# Fitting a nanobody to the helices and loops of a response regulator

The site on this response regulator asks a binder to do two kinds of chemistry at once. Leucine and methionine side chains form a greasy helical patch that calls for close packing, while the neighbouring acids, lysine and exposed loop backbone need polar partners or access to water.

Target: MTTGLDGCRVLVVEDESLVAMLLETMLEDMGCTPVGPIGTVDEALEVIAADPGLDAALLDVNVAGRVVFPVASALAERNVPFLFSTGYGEGGLPDDWRGRPTIQKPFTEATVREALQKTLGISLA

Starting nanobody: QVKLEESGGGLVQAGGSLRLSCAASERTSSIKQMAWFRQAPGAEREFVAVIYLRLGITYYADSVKGRFTISRDNAKVTVYLQMNNLKREDTAVYFCAVALEYVVEFAPEFADYWGQGTQVTVSS

In silico complex, binder last:
């Protein structure tokens, strides 16, 4: 039915190609427009700087061997809401980011949808 | 409800080949992914291979990559696992699994339906 997400432009920062492709597919099924997927911190920063129309982002905490937190900082400066994706068994986020929505692998399409709705403050009727 | 029927297991010499089949009773539109898992005695079920039906994309566990191939006959909603160059560590009960939604890092708890399993035994 309606998710409240139609037309929502969501940046995906994820370096594993299968996960990235699945996230892209999930977002499209929700009516979102995926931006990316982007596999490095540096490229993600470039996309953020160049794209004024981002509505949200989904950030894997570790991207190509680097932590994603510089990307999170850039999004926060732009007031773009975001959530983190973490691997199985990974610990919690640093204090600076602990209050942000987070999903843990393994997860389903429903998990992503609900986390995005929470991230965007969408309350369904 | 989706019922899964596996076949094709058996006893084979190391270095040999087997082809497993899994036939699903349900029409394709509700099934997003079909996968093979395996369980050796005393172990937990482990992921082997998955096919994402709409996307046509396949993914394999590292332990079987290059030796196993998952494929599908869309007309019959049947999935196959071609297992080549079998090793003793491949001995297990192989289970077909279905998910009705996309799952990142498909773990056993996210399967909506399971087959009964078919035994594969690789002798030295």
């Amino acid at each position: 039915m309606t998710t409240g997400l139609d037309g929502c432009r969501v940046l995906v920062v994820e370096d594993e190609s299968l996960v990235a492709m699945l996230l892209e597919t999930m977002l499209e099924d929700m009516g979102c427009t995926p931006v990316g997927p982007i596999g490095t911190v540096d490229e993600a920063l470039e996309v953020i700087a160049a794209d004024p129309g981002l509505d949200a982002a989904l950030l894997d905490v570790n991207v190509a061997g680097r932590v994603v937190f510089p990307v999170a900082s850039a999004l926060a400066e732009r007031n773009v809401p975001f959530l983190f994706s973490t691997g199985y068994g990974e610990g919690g986020l640093p204090d600076d980011w602990r209050g942000r929505p987070t999903i843990q692998k393994p997860f389903t399409e429903a998990t992503v949808r609900e986390a995005l709705q929470k991230t965007l403050g969408i309350s369904l009727a | 409800q989706v019922k899964l029927e596996e076949s094709g297991g058996g006893l084979v010499q190391a270095g040999g080949s087997l082809r497993l089949s899994c036939a699903a009773s349900e029409r394709t539109s509700s099934i997003k992914q079909m996968a093979w898992f395996r369980q050796a005695p005393g172990a937990e079920r482990e992921f082997v291979a998955v096919i994402y039906l709409r996307l046509g994309i396949t993914y394999y566990a590292d332990s079987v990559k290059g030796r196993f191939t998952i494929s599908r006959d869309n007309a019959k909603v049947t999935v196959y696992l071609q297992m080549n160059n079998l090793k003793r560590e491949d001995t297990a009960v192989y289970f077909c699994a279905v998910a009705l939604e996309y799952v990142v890092e498909f773990a056993p708890e996210f399967a909506d339906y399971w087959g009964q399993g078919t035994q594969v035994t690789v002798s030295s």

Numbering runs sequentially along each chain, not by an antibody scheme. All structures and changes in binding described here are computed, and none has been measured. Each mutant is built on, and compared with, the best design so far, called the incumbent.

## The helical face and its rim

Predicted binding by the Lys32Arg mutant resembles that of the starting design, which remains the incumbent. Neither side chain at this CDR1 position holds a steady contact with the target, so exchanging one positive charge for another plausibly matters little.

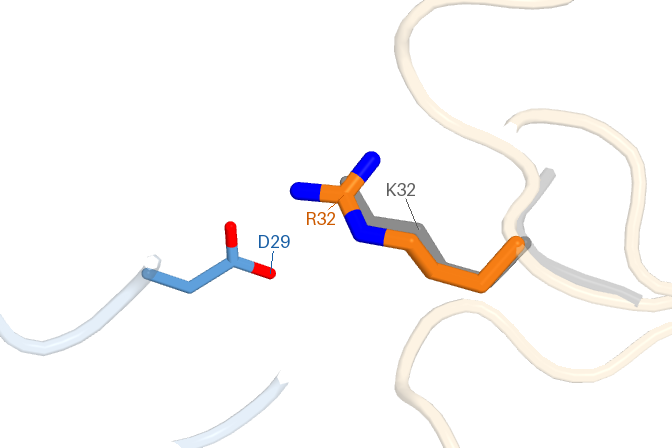
Lys32Arg near target Asp29, with the old side chain gray, the new one orange and target residues blue. The close-ups each come from a single predicted structure, whose polar contacts are dashed; the text goes by what most predictions agree on, which may be fewer bonds.

Next come Tyr52Pro and Glu101Gly, and predicted affinity holds steady, so neither is kept. In CDR2, Tyr52 rests on target Leu18 and Leu22, whereas proline reaches only Leu22. In CDR3, glycine gives up Glu101's packing on target Thr108 and its hydrogen bond to the backbone of target Ala110. Neighbours may compensate, as binder Ile57 now covers Leu18 and binder Tyr102 meets Leu22.

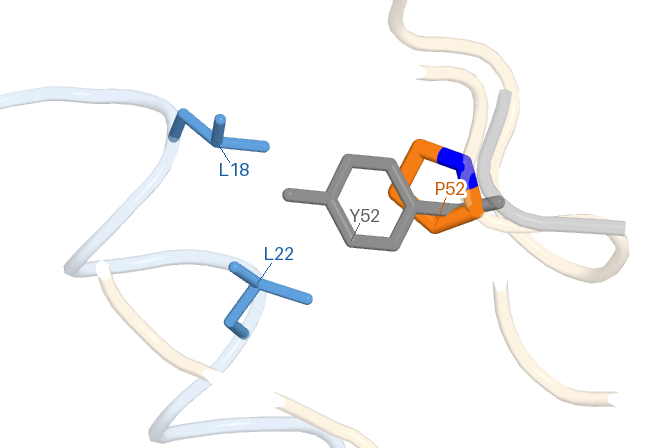
Tyr52Pro beside target Leu18 and Leu22.

Under Tyr102Thr, the modelled interface becomes neither stronger nor weaker, and the incumbent stays. This CDR3 side chain shifts from target Thr25 and Met26 to Leu22 and Met26, while binder Arg54 gains a salt bridge to target Glu28. The backbone hydrogen bond with target Glu109 survives, which may explain why the ring is dispensable.

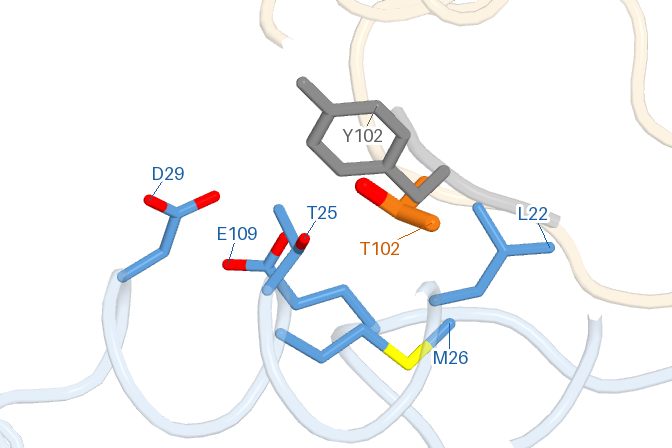
Tyr102Thr among target Leu22, Thr25, Met26, Asp29 and Glu109.

## Nonpolar surfaces on helix and loop

With Ile57Leu and Phe110Trp in place, the binder is expected to bind far worse, and both are dropped. In the incumbent, Ile57 lies against target Met21, and Phe110 of CDR3 covers target Pro106 and Thr108. Altered branching or a larger ring could spoil these fits, but the mutant has no reliable pose to show which.

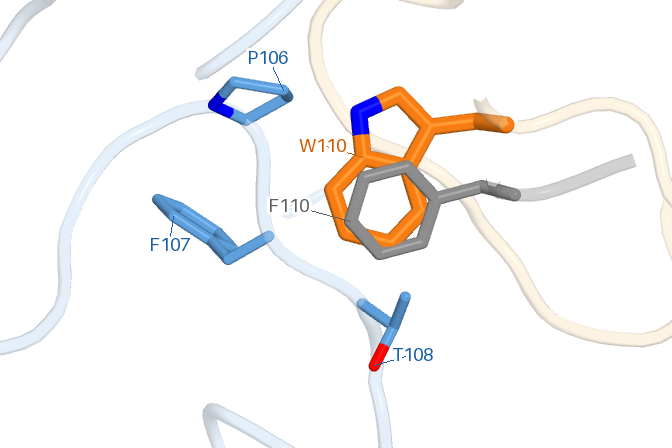
Phe110Trp beside target Pro106, Phe107 and Thr108.

Predicted binding by the Tyr52Trp mutant falls far behind the incumbent's. Its placement on the target is uncertain, but this substitution stands alone, so it accounts for the loss. Since the smaller proline is tolerated in an earlier pairing, the space over target Leu18 and Leu22 may be too tight for an indole.

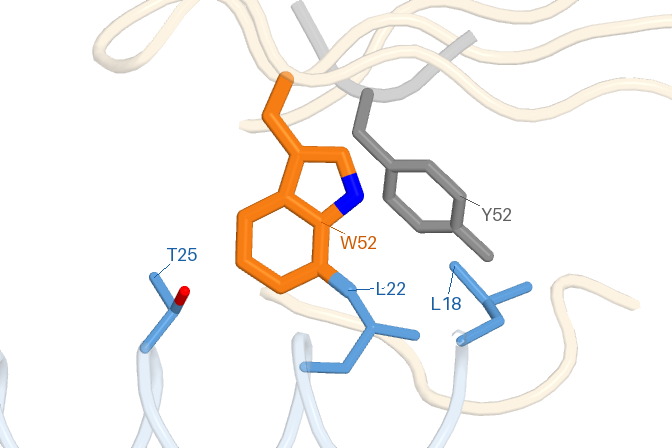
Tyr52Trp against target Leu18, Leu22 and Thr25.

Val103Phe, Val104Tyr and Glu109Leu arrive together in CDR3, and predicted affinity drops steeply, leaving no dependable pose. In the incumbent, Val104 nestles among target Val19, Leu22, Lys105 and Phe107 and forms a backbone hydrogen bond with Phe107. Binder Val103 and Glu109 only graze the target. Adjacent new rings could crowd this region, though no one substitution can be blamed.

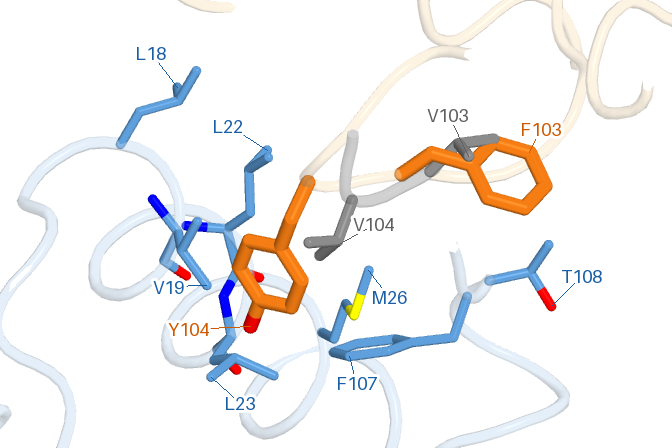
Val104Tyr and Val103Phe laid onto the incumbent's pose, with target Val19, Leu22, Met26 and Phe107 among the residues drawn.

## CDR3 along the target's loop, CDR2 on its helix

Under Glu101Ser, the modelled interface becomes weaker, so glutamate stays. Serine just brushes target Thr108 and loses the hydrogen bond to the Ala110 backbone, suggesting that reach matters. Glycine loses these contacts at no net cost when paired with Tyr52Pro, however, so their value seems to depend on context.

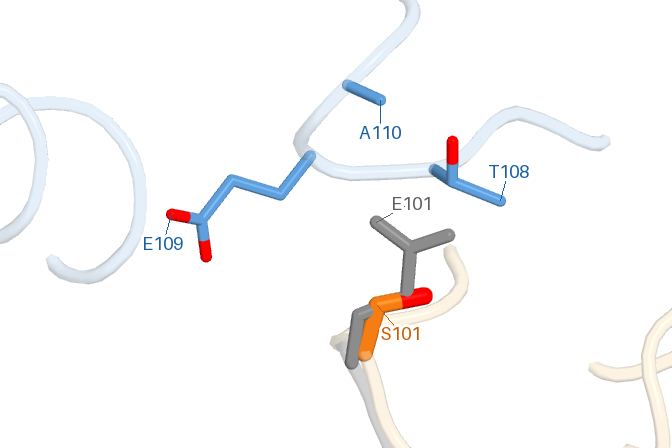
Glu101Ser near target Thr108, Glu109 and Ala110.

Carrying Ile57Val, Tyr102His and Val104Leu, the binder is expected to bind worse, and the incumbent stands. Val57 still meets target Met21, Leu104 keeps valine's partners, and His102 adds hydrogen bonds to target Asp29 and Glu109. Binder Glu105 loses its packing on target Lys105, but also its unfavourable proximity to target Glu16. These contacts offer no clear explanation for the decline.

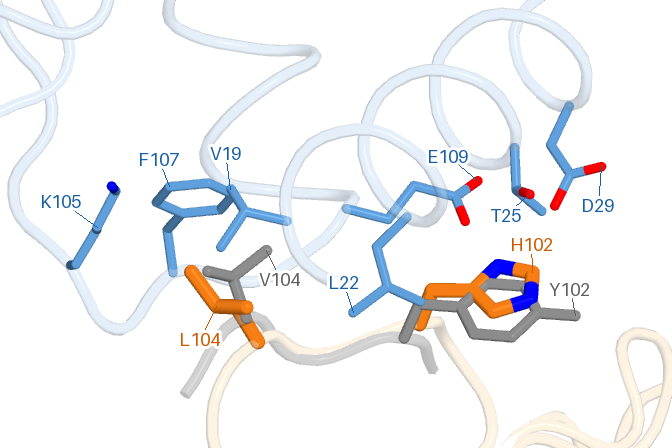
Tyr102His and Val104Leu with target Val19, Leu22, Thr25, Asp29, Lys105, Phe107 and Glu109.

Predicted binding by the mutant combining Arg54Lys, Tyr59Gln and Glu101Leu trails the incumbent's by a wide margin, with no trustworthy pose. The substitutions put at risk Arg54's salt bridge to target Asp29, Tyr59's packing on target Leu18, and Glu101's hydrogen bond, which a leucine side chain cannot make. Their separate costs are unknown.

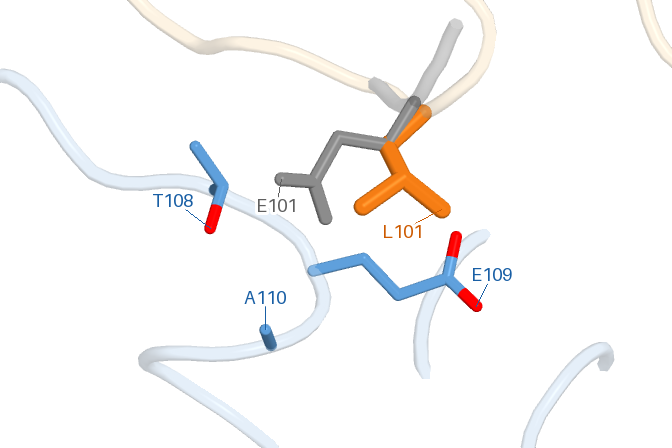
Glu101Leu beside target Thr108, Glu109 and Ala110.

Tyr52Trp returns alongside Ala107Trp, and predicted affinity falls sharply. Ala107, in CDR3, makes only glancing contact with target Pro106 in the incumbent, and the mutant cannot be placed with confidence. Because Tyr52Trp alone is already so costly, this says little about position 107.

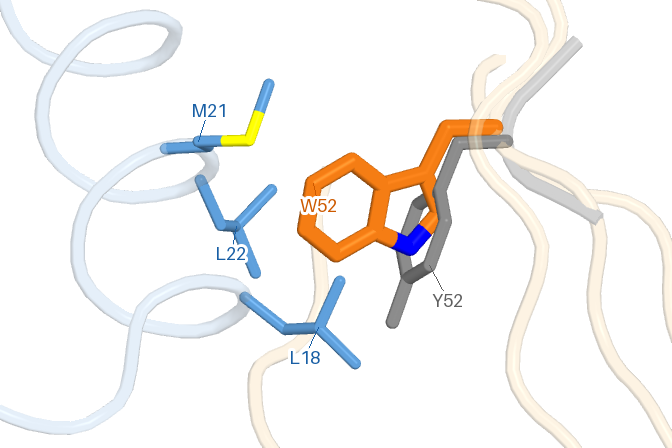
Tyr52Trp near target Leu18, Met21 and Leu22.

## The acidic edge and the target's Pro106 loop

Under Lys32Arg, Tyr102Trp and Glu105Gly, the modelled interface becomes stronger, and this mutant is the new incumbent. Trp102 keeps tyrosine's contacts, lies against target Glu109 and donates a hydrogen bond to target Asp29. Arg32 lightly touches both acids. Gly105 sacrifices packing on target Lys105 and Pro106 but removes a negative charge near target Glu16. Better packing and less repulsion may both contribute. Lys32Arg is neutral alone, and the other two are not separated.

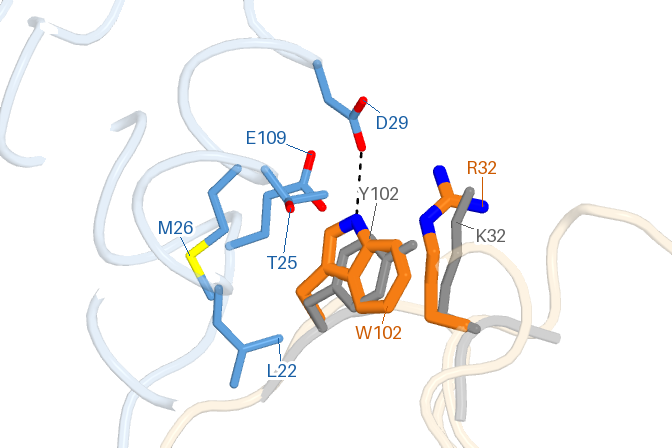
Tyr102Trp and Lys32Arg with target Leu22, Thr25, Met26, Asp29 and Glu109.

With Ile57Val and Val103Thr added, the binder is expected to bind far better, and both are carried forward. Val57 keeps target Met21, while Thr103, like the similarly shaped valine, skims target Leu22, Met26, Phe107 and Thr108. Nearby, binder Val104 now packs against target Lys105 and binder Phe110 against target Phe107. CDR3 may be seated better, but such modest changes do not fully explain so large a gain.

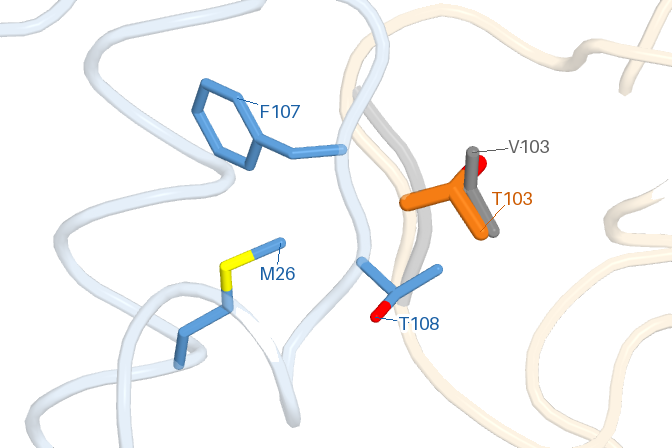
Val103Thr near target Met26, Phe107 and Thr108.

Predicted binding by the Arg32Ser, Tyr52Arg and Phe110Leu mutant lies far below the incumbent's, and no convincing pose emerges. The substitutions remove a positive charge near the target's acids, put one over target Leu18 and Leu22, and take an aromatic ring off the target's loop. Any of these could hurt.

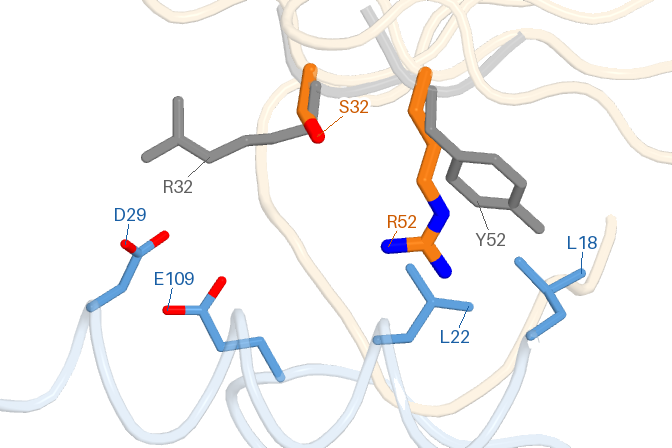
Tyr52Arg and Arg32Ser laid onto the incumbent's pose, with target Leu18, Leu22, Asp29 and Glu109.

Glu101Arg and Gly105Lys follow, and predicted affinity worsens greatly, so both are discarded. Arginine cannot accept a hydrogen bond from the target's Ala110 backbone as glutamate can, and a long lysine replaces a glycine that sits near target Tyr88 and Pro106. Without a credible pose, these remain possible causes only.

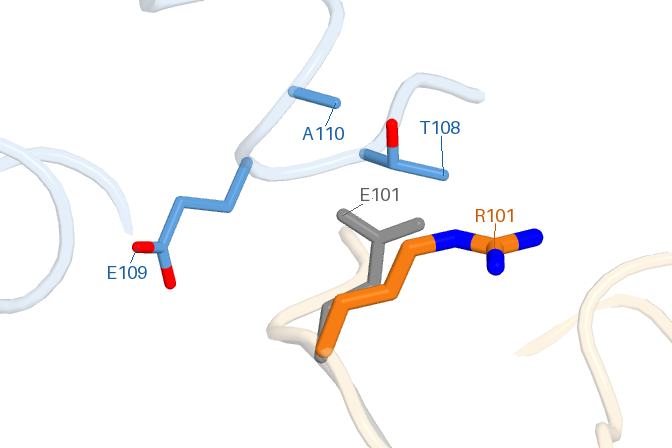
Glu101Arg beside target Thr108, Glu109 and Ala110.

Under Ala107Pro, the modelled interface becomes stronger, and the mutant takes over as incumbent. Where alanine grazes target Pro106, proline packs against it, and binder Trp102 gains a further hydrogen bond, involving backbone, with target Glu109. The ring probably adds nonpolar contact and may also stiffen CDR3.

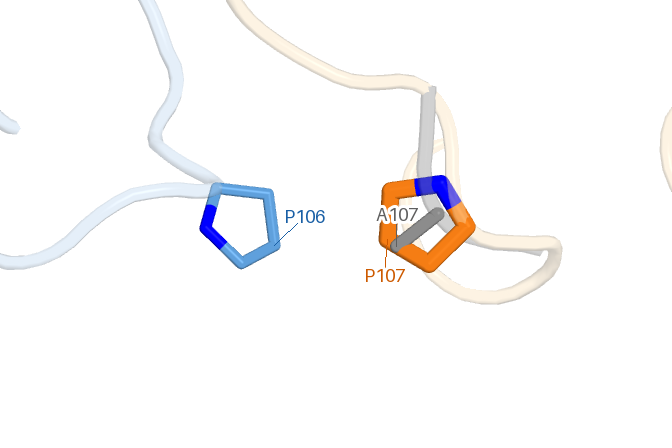
Ala107Pro against target Pro106.

## The whole interface

This last incumbent is the best design overall, predicted to bind far better than the start and in a confident pose. It carries Lys32Arg, Ile57Val, Tyr102Trp, Val103Thr, Glu105Gly and Ala107Pro.

Final nanobody: QVKLEESGGGLVQAGGSLRLSCAASERTSSIRQMAWFRQAPGAEREFVAVIYLRLGVTYYADSVKGRFTISRDNAKVTVYLQMNNLKREDTAVYFCAVALEWTVGFPPEFADYWGQGTQVTVSS

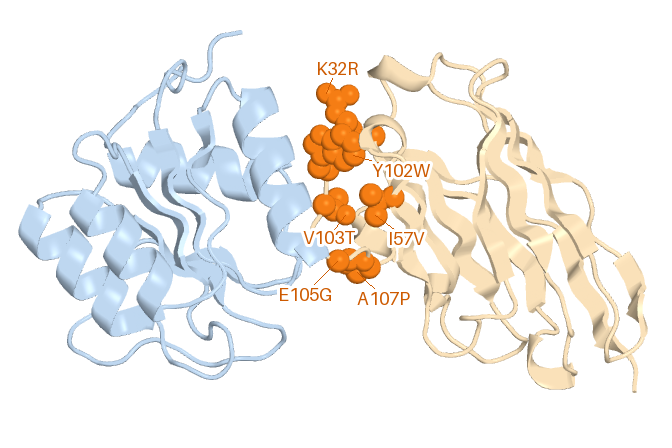
The final complex, with the target pale blue, the binder pale orange and the side chains that differ from the start as orange spheres.

On the helical face, the predictions favor nonpolar cover: binder Tyr52 and Tyr59 on target Leu18, with Tyr52 also on Leu22, and binder Leu55 and Val57 on target Met21. At the acidic edge, binder Arg32 and Arg54 form salt bridges with target Asp29, which also accepts a hydrogen bond from Trp102 as that ring covers target Thr25 and Met26.

Along the loop, they favor backbone pairing of binder positions 102 and 104 with target Glu109 and Phe107, and a compact valine at 104. Binder Pro107 and Phe110 cover target Pro106, Thr103 meets target Thr108, and Glu101 reaches the target's Ala110 backbone. Glycine at binder position 105 keeps an acid away from target Glu16.

The clearest things to avoid are tryptophan at binder position 52 and serine at 101. More tentatively, since they appear only in combinations, the predictions disfavor aromatic rings at 103 and 104, positive charges at 52, 101 and 105, and replacing Phe110.